# A nanobody against an EthD domain-containing protein, replacement by replacement

The target is an EthD domain-containing protein from Chloroflexota; the sequence used may be one domain of it. The binder is a nanobody. Both are numbered sequentially along the chains shown, so the nanobody numbers follow no antibody scheme.

Target: MARISPGAARHMYKMIFGAKRKAGMSRDEFGRYWTTTHADKARKVPGIKRYVINLAPDLSGSGREMAYDGFAEAWFETEEDMRASNRSPELRIVLDDEPNLFDLSTRFSVIVQEHVIIE

Starting nanobody: QVQLQESGGGLVQAGGSLRLSCAASGSTISYYNVGWYRQAPGKEREFVATIFKSGGTNYADSVKGRFTISRDNAKNTVYLQMNSLKPEDTAVYYCAVGFFVGYLGPDFYYYWGQGTQVTVSS

Structure prediction before any mutation:
Amino acid sequence: MARISPGAARHMYKMIFGAKRKAGMSRDEFGRYWTTTHADKARKVPGIKRYVINLAPDLSGSGREMAYDGFAEAWFETEEDMRASNRSPELRIVLDDEPNLFDLSTRFSVIVQEHVIIE
Amino acid sequence: QVQLQESGGGLVQAGGSLRLSCAASGSTISYYNVGWYRQAPGKEREFVATIFKSGGTNYADSVKGRFTISRDNAKNTVYLQMNSLKPEDTAVYYCAVGFFVGYLGPDFYYYWGQGTQVTVSS
């Protein structure tokens, strides 16, 4: 579905959330939990147009600690969709689950709008 | 998950001072941006002050210079020092936690206390 003209700025809002995994959780356990148990809760959140979980790969092969273990992206068609989503009880359930997989001291969130440079 | 309890409200004469406390349990207060909101009867909740996770602060224009938000991590508590109180400051004061700036409104605050009444007599 293409409601965005090629090369044009998008009008959707995006929330980005990232963190390191909680202490004592392996990378495999973290990825599995986030993309299954946690994601099943996130699927129920109303108003999200698109939702993507990004897991940081270990490109070095060394087990070297990463600045973040991943981040999620949620797109909203309008500002009101974003606000209604954030008021929802379903989002509260997702937030209540975060301590089970994330080190909350490292958590960041930002609201952005995309400016597509290369398609 | 995080629970918040406000205290320190009460009745005070105009020109007086009060200090509100927001004690957190179930999580660490410094993981969040913490905001104070207030609600007078028949009105919507309005933003008062925010302390960011980073320690920076923001205030509503109506309280700037009179109110100070601060955080004591050892006590897991955020404070709102309210000086030079006016009758229009009369409201139930709520603390709340979220991840964004307080002036974007209450939609981005996910855990709220039960509120504490502040009444300023003329």

The structures and the binding outcomes below were all computed, and none was measured.

## The site

The modelled site combines helix residues (among them M82, R83, N86, R87, L91, R92 and L95) with strand residues M15, S109, V110 and I111, and the loop residue R107. It offers greasy surface edged by several arginines.

Most of the starting nanobody's contacts came from CDR3. F100 sat on M15, S109, V110 and I111, while F108 covered M82, R83, N86 and I111. D107 formed salt bridges with R83 and R87. Y110 hydrogen-bonded to N86 and lay against L91 and L95, and Y111 reached R92 and D96. Outside CDR3, Y31 in CDR1 rested on L104 and S105, K53 in CDR2 hydrogen-bonded to the backbone of R107, and framework residue Q1 met D96. This was the first incumbent.

## K53->R with T57->I

What K53->R and T57->I did together to binding was, by prediction, strengthen it. Both are in CDR2. K53 had bonded to the backbone of R107; R53 kept that bond and added one to the backbone of S105. Residue 57 had no steady target contact before or after. Arginine can form more hydrogen bonds than lysine, which may have helped, though the pair was not separated. Both replacements were carried forward.

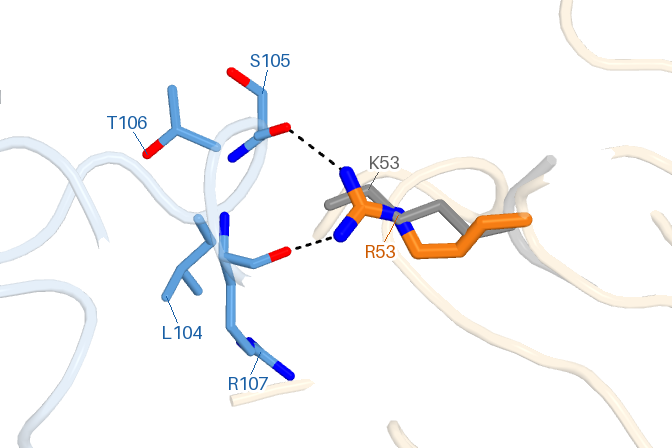
K53->R in close-up, with the old side chain in gray, the new one in orange and target residues L104, S105, T106 and R107 in blue. In every panel, a dashed line is a polar contact in that particular model; the text goes by what most predictions agree on, which may be fewer bonds.

## F99->M with F100->I

Here F99->M and F100->I, neighbours in CDR3, were predicted to keep binding steady. M99 held the same ground as F99, against L95 and R107. I100 kept S109 and I111 but gave up M15 and V110. V101 meanwhile gained a backbone hydrogen bond with S109 and contact with V110. All the side chains involved are hydrophobic, which probably explains the small effect. The incumbent stayed, with both phenylalanines.

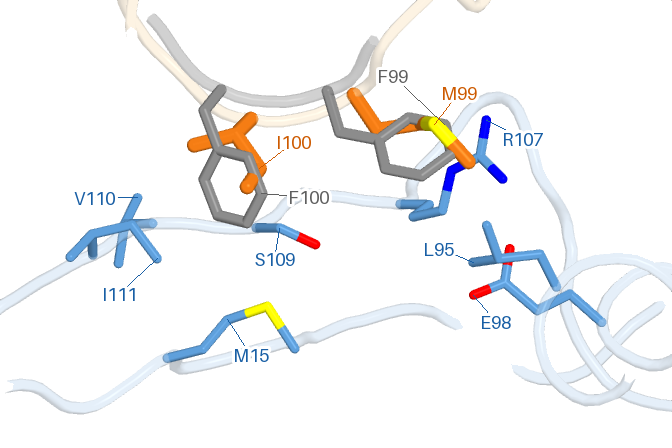
F99->M and F100->I in close-up, with target residues including L95, R107, S109 and I111.

## R53->Q with F108->V

The affinity of the variant with R53->Q and F108->V probably sank far below that of the incumbent, which was kept. In CDR2, Q53 lost the hydrogen bonds R53 had made to the backbones of S105 and R107, leaving only faint contact. In CDR3, V108 touched nothing steadily, where F108 had covered M82, R83, N86 and I111. Valine is much smaller than phenylalanine and was probably too short to fill that space. How the loss divides between the two is unknown.

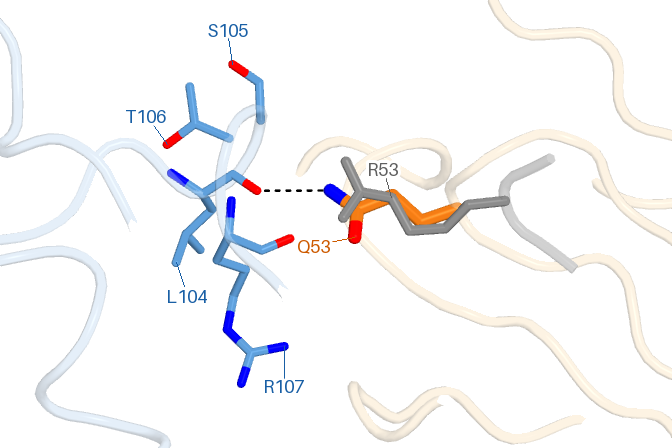
R53->Q in close-up, with target residues L104, S105, T106 and R107.

## Y31->S with D107->W

What Y31->S and D107->W did to binding was, by prediction, weaken it severely. The incumbent had Y31 on L104 and S105, and D107 in salt bridges with R83 and R87. Neither new residue could be placed with confidence, so its contacts can't be read. Tryptophan has no charge to offer two arginines, a likely part of the problem. The design was dropped.

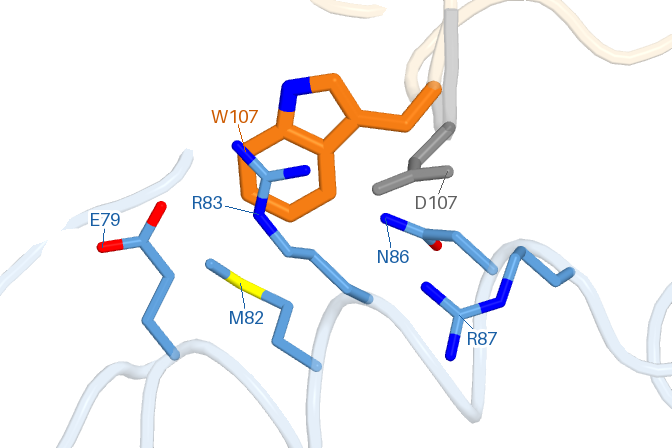
D107->W in close-up, with target residues including R83, N86 and R87.

## Y31->N with Y110->E

Here Y31->N and Y110->E were predicted to lower binding by a wide margin. N31 exchanged the contacts with L104 and S105 for a hydrogen bond to R107. E110 lay against N86 and R87, without Y110's hydrogen bond to N86 or its contacts with L91 and L95. A charged side chain suits those leucines poorly, which may have contributed. The whole nanobody also settled in a different pose, so a residue-by-residue comparison goes only so far. The incumbent remained.

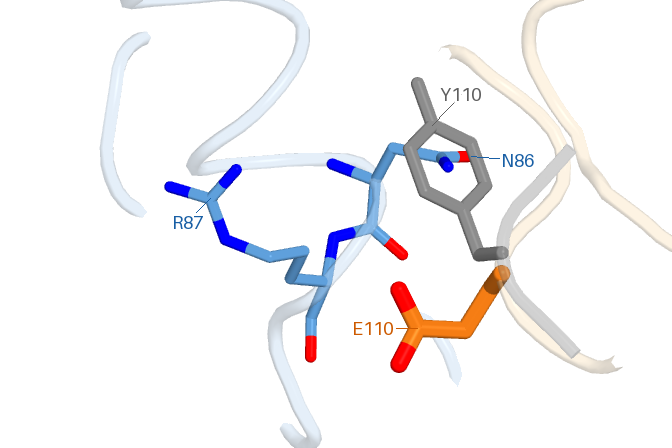
Y110->E in close-up, with the old binder laid onto the new pose and target residues N86 and R87.

## V101->E with L104->V

The affinity of the variant with V101->E and L104->V probably rose above the incumbent's, and both CDR3 replacements were carried forward. Their own contacts don't explain it. Residue 101 had no steady target contact before or after, and residue 104 lost a backbone hydrogen bond to R83. The gains were elsewhere: Y103 came to rest on I111, and the backbone of D107 bonded to N86. An effect on the loop itself is possible, but the contacts can't show it.

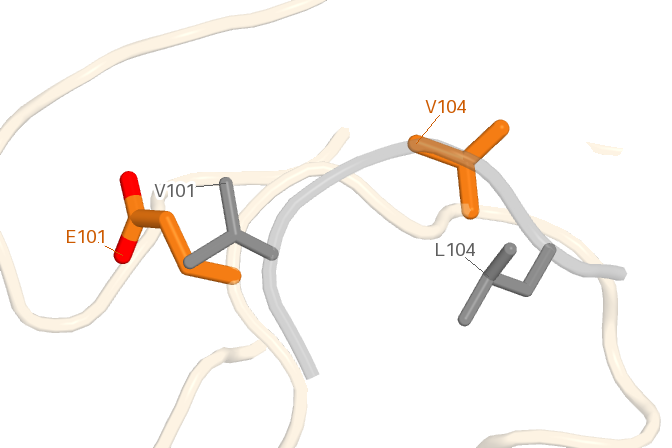
V101->E and L104->V in close-up, with the old binder laid onto the new pose and no target residue close enough to be drawn.

## F99->D with F108->D

What F99->D and F108->D did to binding was, by prediction, weaken it drastically. F99 had sat against L95 and R107, and F108 against M82, R83 and I111. Neither aspartate had a trustworthy position in the model. Arginines lie near both sites, yet the acids brought no predicted benefit. Putting charge where an aromatic ring had covered greasy surface is the likeliest cost. The incumbent was unchanged.

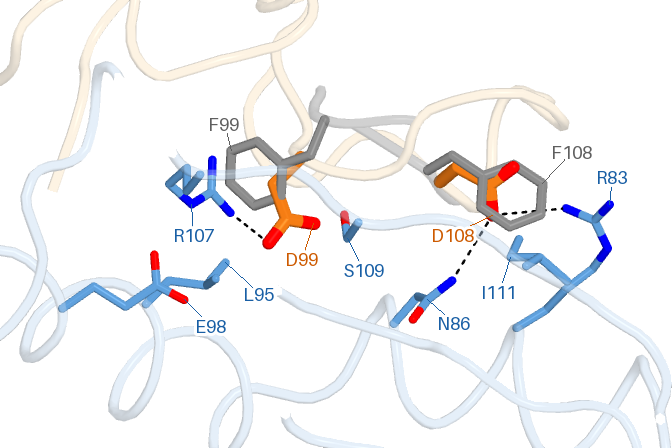
F99->D and F108->D in close-up, with target residues including R83, L95, R107 and I111.

## R53->H with F100->Y

Here R53->H and F100->Y were predicted to lower binding greatly. H53 lost the hydrogen bonds to the backbones of S105 and R107. Y100 touched the same residues as F100 had: M15, S109, V110 and I111. The visible damage was therefore in CDR2, where histidine is shorter than arginine and mostly uncharged. The tyrosine's added hydroxyl may also have sat badly on a largely hydrophobic patch, so F100->Y isn't cleared. The design was not adopted.

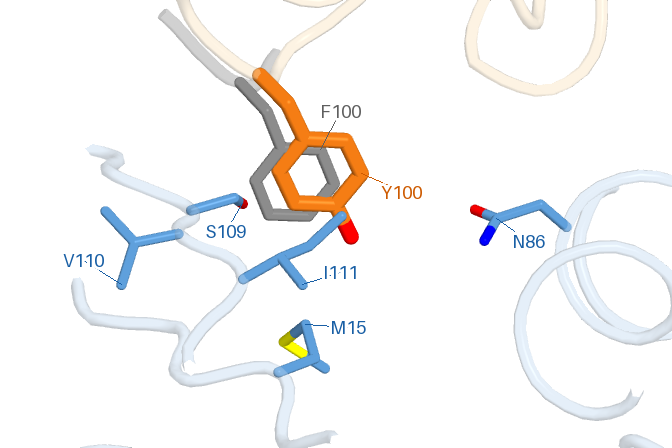
F100->Y in close-up, with target residues M15, N86, S109, V110 and I111.

## Y31->S with D107->S

The affinity of the variant with Y31->S and D107->S probably sank far below the incumbent's. Y31 had again been resting on L104 and S105, while D107 held its salt bridges with R83 and R87 and a backbone hydrogen bond to N86. Neither serine was placed with confidence. Serine is small and neutral, so it could not replace the aspartate's charge. Since Y31->S was also present, the loss can't be assigned to position 107 alone. The incumbent stood.

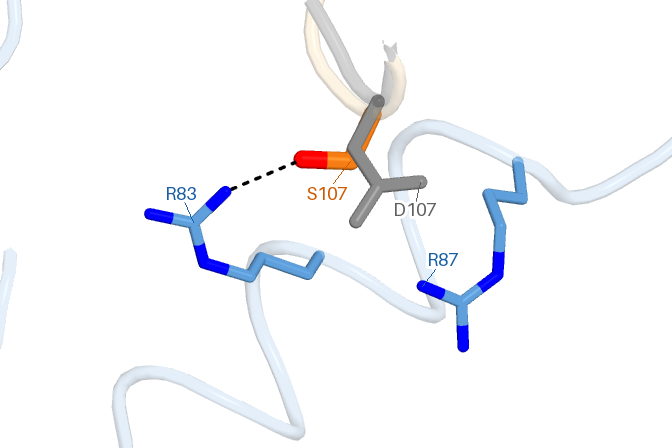
D107->S in close-up, with target residues R83 and R87.

## F100->N with Y110->H

What F100->N and Y110->H did to binding was, by prediction, weaken it. N100 gained hydrogen bonds to S109 but lost contact with M15 and V110. H110 bonded to the backbone of N86 and still touched L95, but no longer L91. New polar contacts apparently did not repay the lost hydrophobic cover. The incumbent kept both aromatic residues.

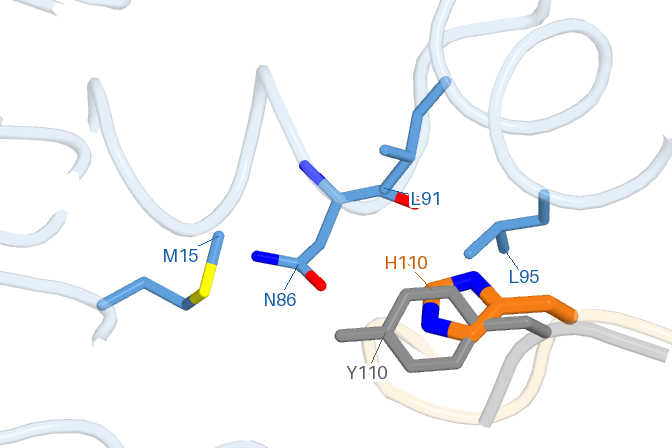
Y110->H in close-up, with target residues M15, N86, L91 and L95.

## R53->L with Y111->P

Here R53->L and Y111->P were predicted to lower binding heavily. L53 could not make R53's hydrogen bonds and only grazed R107. P111 had no steady contact, whereas Y111 had lain against R92 and L95 and hydrogen-bonded to D96. Q1 lost several hydrogen bonds as well. Proline has neither tyrosine's ring nor its hydroxyl, a plausible reason for part of the loss. The design was set aside.

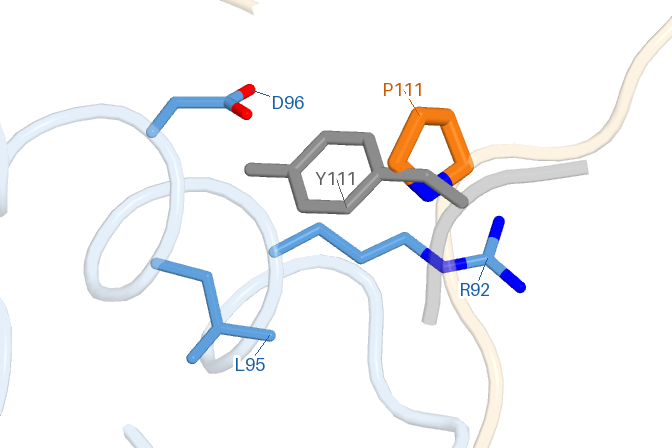
Y111->P in close-up, with target residues R92, L95 and D96.

## G105->D with P106->E

The affinity of the variant with G105->D and P106->E probably rose above the incumbent's, and both CDR3 replacements were carried forward. G105 had no steady target contact, but D105 formed a salt bridge with R83. Residue 106 made no steady contact in either form. F108 also gained contact with M15 and N86, while D107 lost its backbone hydrogen bond to N86. The new acid-arginine pairing is the clearest likely reason, though E106 was never tested apart from it.

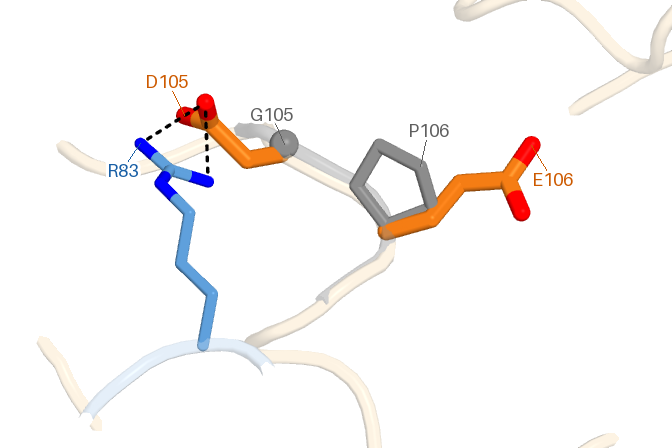
G105->D and P106->E in close-up, with target residue R83.

## F108->M with Y110->R

What F108->M and Y110->R did to binding was, by prediction, weaken it. M108 kept M82, R83 and I111 but lost M15 and N86. R110 made hydrogen bonds to the backbones of N86 and S88, yet gave up contact with L91. It also placed a positive charge in a region already rich in arginine, which probably counted against it. The incumbent was retained.

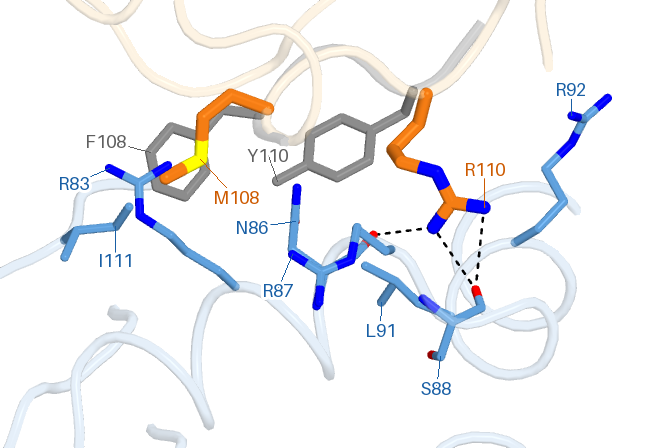
F108->M and Y110->R in close-up, with target residues including R83, N86, R87 and I111.

## Y31->Q with R53->Y

Here Y31->Q and R53->Y were predicted to lower binding. Q31 still touched S105 but not L104. Y53 had no steady contact, where R53 had bonded to the backbone of R107. An aromatic ring in CDR2 evidently did not make up for that bond in the model. The two effects can't be separated, and the incumbent continued.

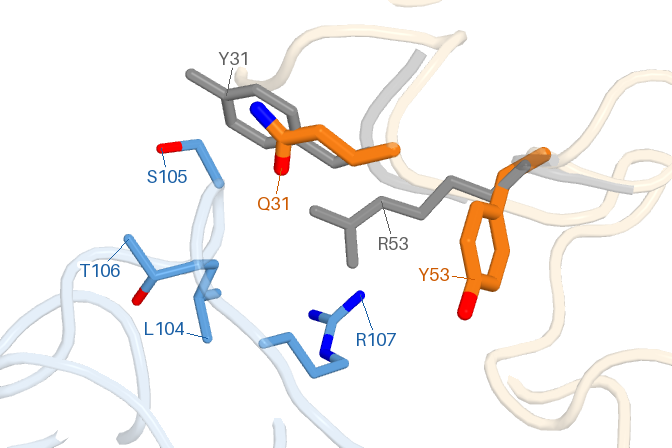
Y31->Q and R53->Y in close-up, with target residues L104, S105, T106 and R107.

## D105->E with Y110->T

The affinity of the variant with D105->E and Y110->T probably sank below the incumbent's. E105 preserved the salt bridge with R83. T110 kept contact with L95 and gained a backbone hydrogen bond to R92, but lost N86 and L91. Threonine has no ring to cover that surface, so Y110->T looks the likelier source of the loss, though the pairing leaves this open. Neither replacement was kept.

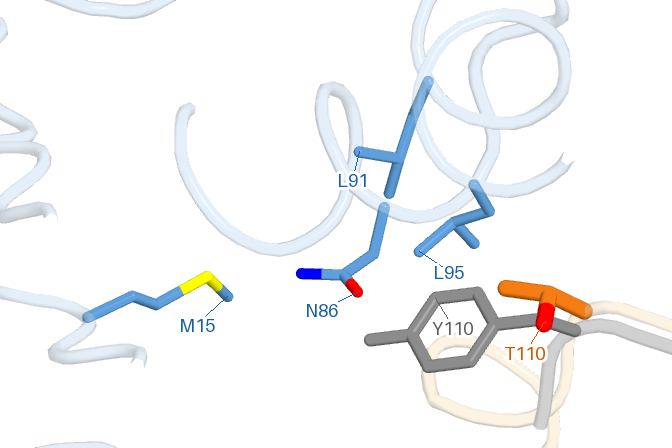
Y110->T in close-up, with target residues M15, N86, L91 and L95.

## R53->K with N58->E

What R53->K and N58->E did to binding was, by prediction, leave it about as it was. K53 made the same hydrogen bond to the backbone of R107 as R53, and both side chains are long and positively charged. Residue 58 had no steady target contact before or after. The incumbent, with R53 and N58, was not displaced.

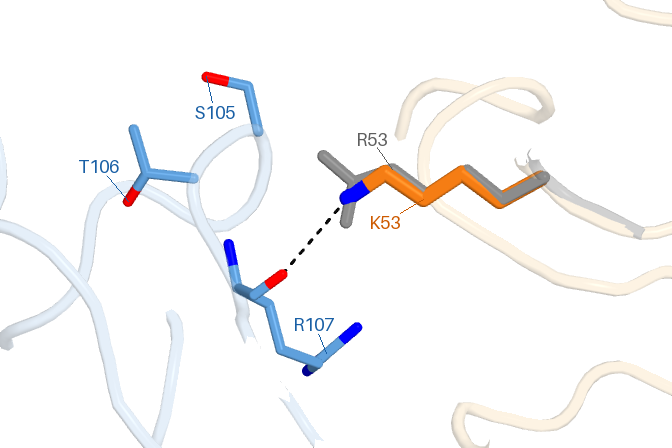
R53->K in close-up, with target residues S105, T106 and R107.

## The final design

The best design carried K53->R, T57->I, V101->E, L104->V, G105->D and P106->E. Its predicted binding was far stronger than the starting nanobody's, and its modelled interface was confident.

Final nanobody: QVQLQESGGGLVQAGGSLRLSCAASGSTISYYNVGWYRQAPGKEREFVATIFRSGGINYADSVKGRFTISRDNAKNTVYLQMNSLKPEDTAVYYCAVGFFEGYVDEDFYYYWGQGTQVTVSS

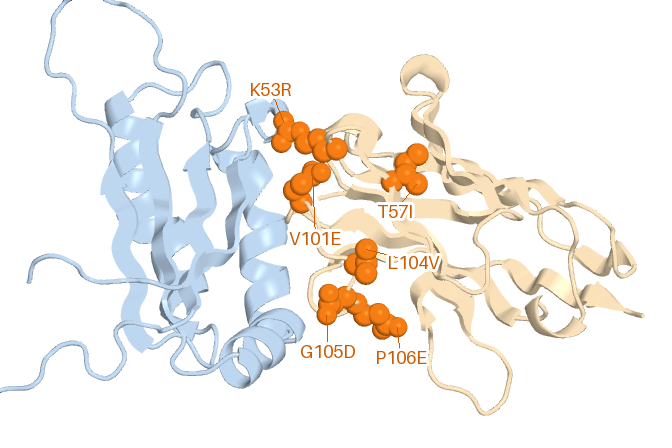
The whole final complex, with the target in pale blue, the binder in pale orange and the side chains that differ from the start as orange spheres.

## What this target wants from a binder

The predictions favor a CDR3 that covers the greasy surface with aromatic residues and meets the arginines with acids. At position 108, phenylalanine reached M15, M82 and I111; valine, aspartate and methionine all appeared in weaker designs. At 110, tyrosine joined a hydrogen bond to N86 with contact on L91 and L95, and no design with glutamate, histidine, arginine or threonine there matched it. Y111 is also worth keeping, on the evidence of one paired test with proline.

Positions 99 and 100 want hydrophobic side chains. Methionine and isoleucine together were tolerated, while the designs with aspartate at 99, or asparagine or tyrosine at 100, fared worse.

Acids belong opposite R83 and R87. D107 is best kept, though both tests against it also removed Y31. D105 added a salt bridge to R83, and glutamate kept that bridge.

In CDR2, position 53 favors a long, positively charged side chain that can bond to the backbone of R107. Arginine and lysine both did so; glutamine, histidine, leucine and tyrosine did not, and their designs were weaker. In CDR1, Y31 is the safer choice over serine, asparagine or glutamine, though it was never tested alone.

The things to avoid are acids in place of F99 or F108, small side chains at 108, and added positive charge at 110. Much of this rests on paired replacements, so single changes at 31, 53, 100 and 107 would teach the most. The benefit of the changes at 57, 101, 104 and 106 remains unexplained by direct contacts.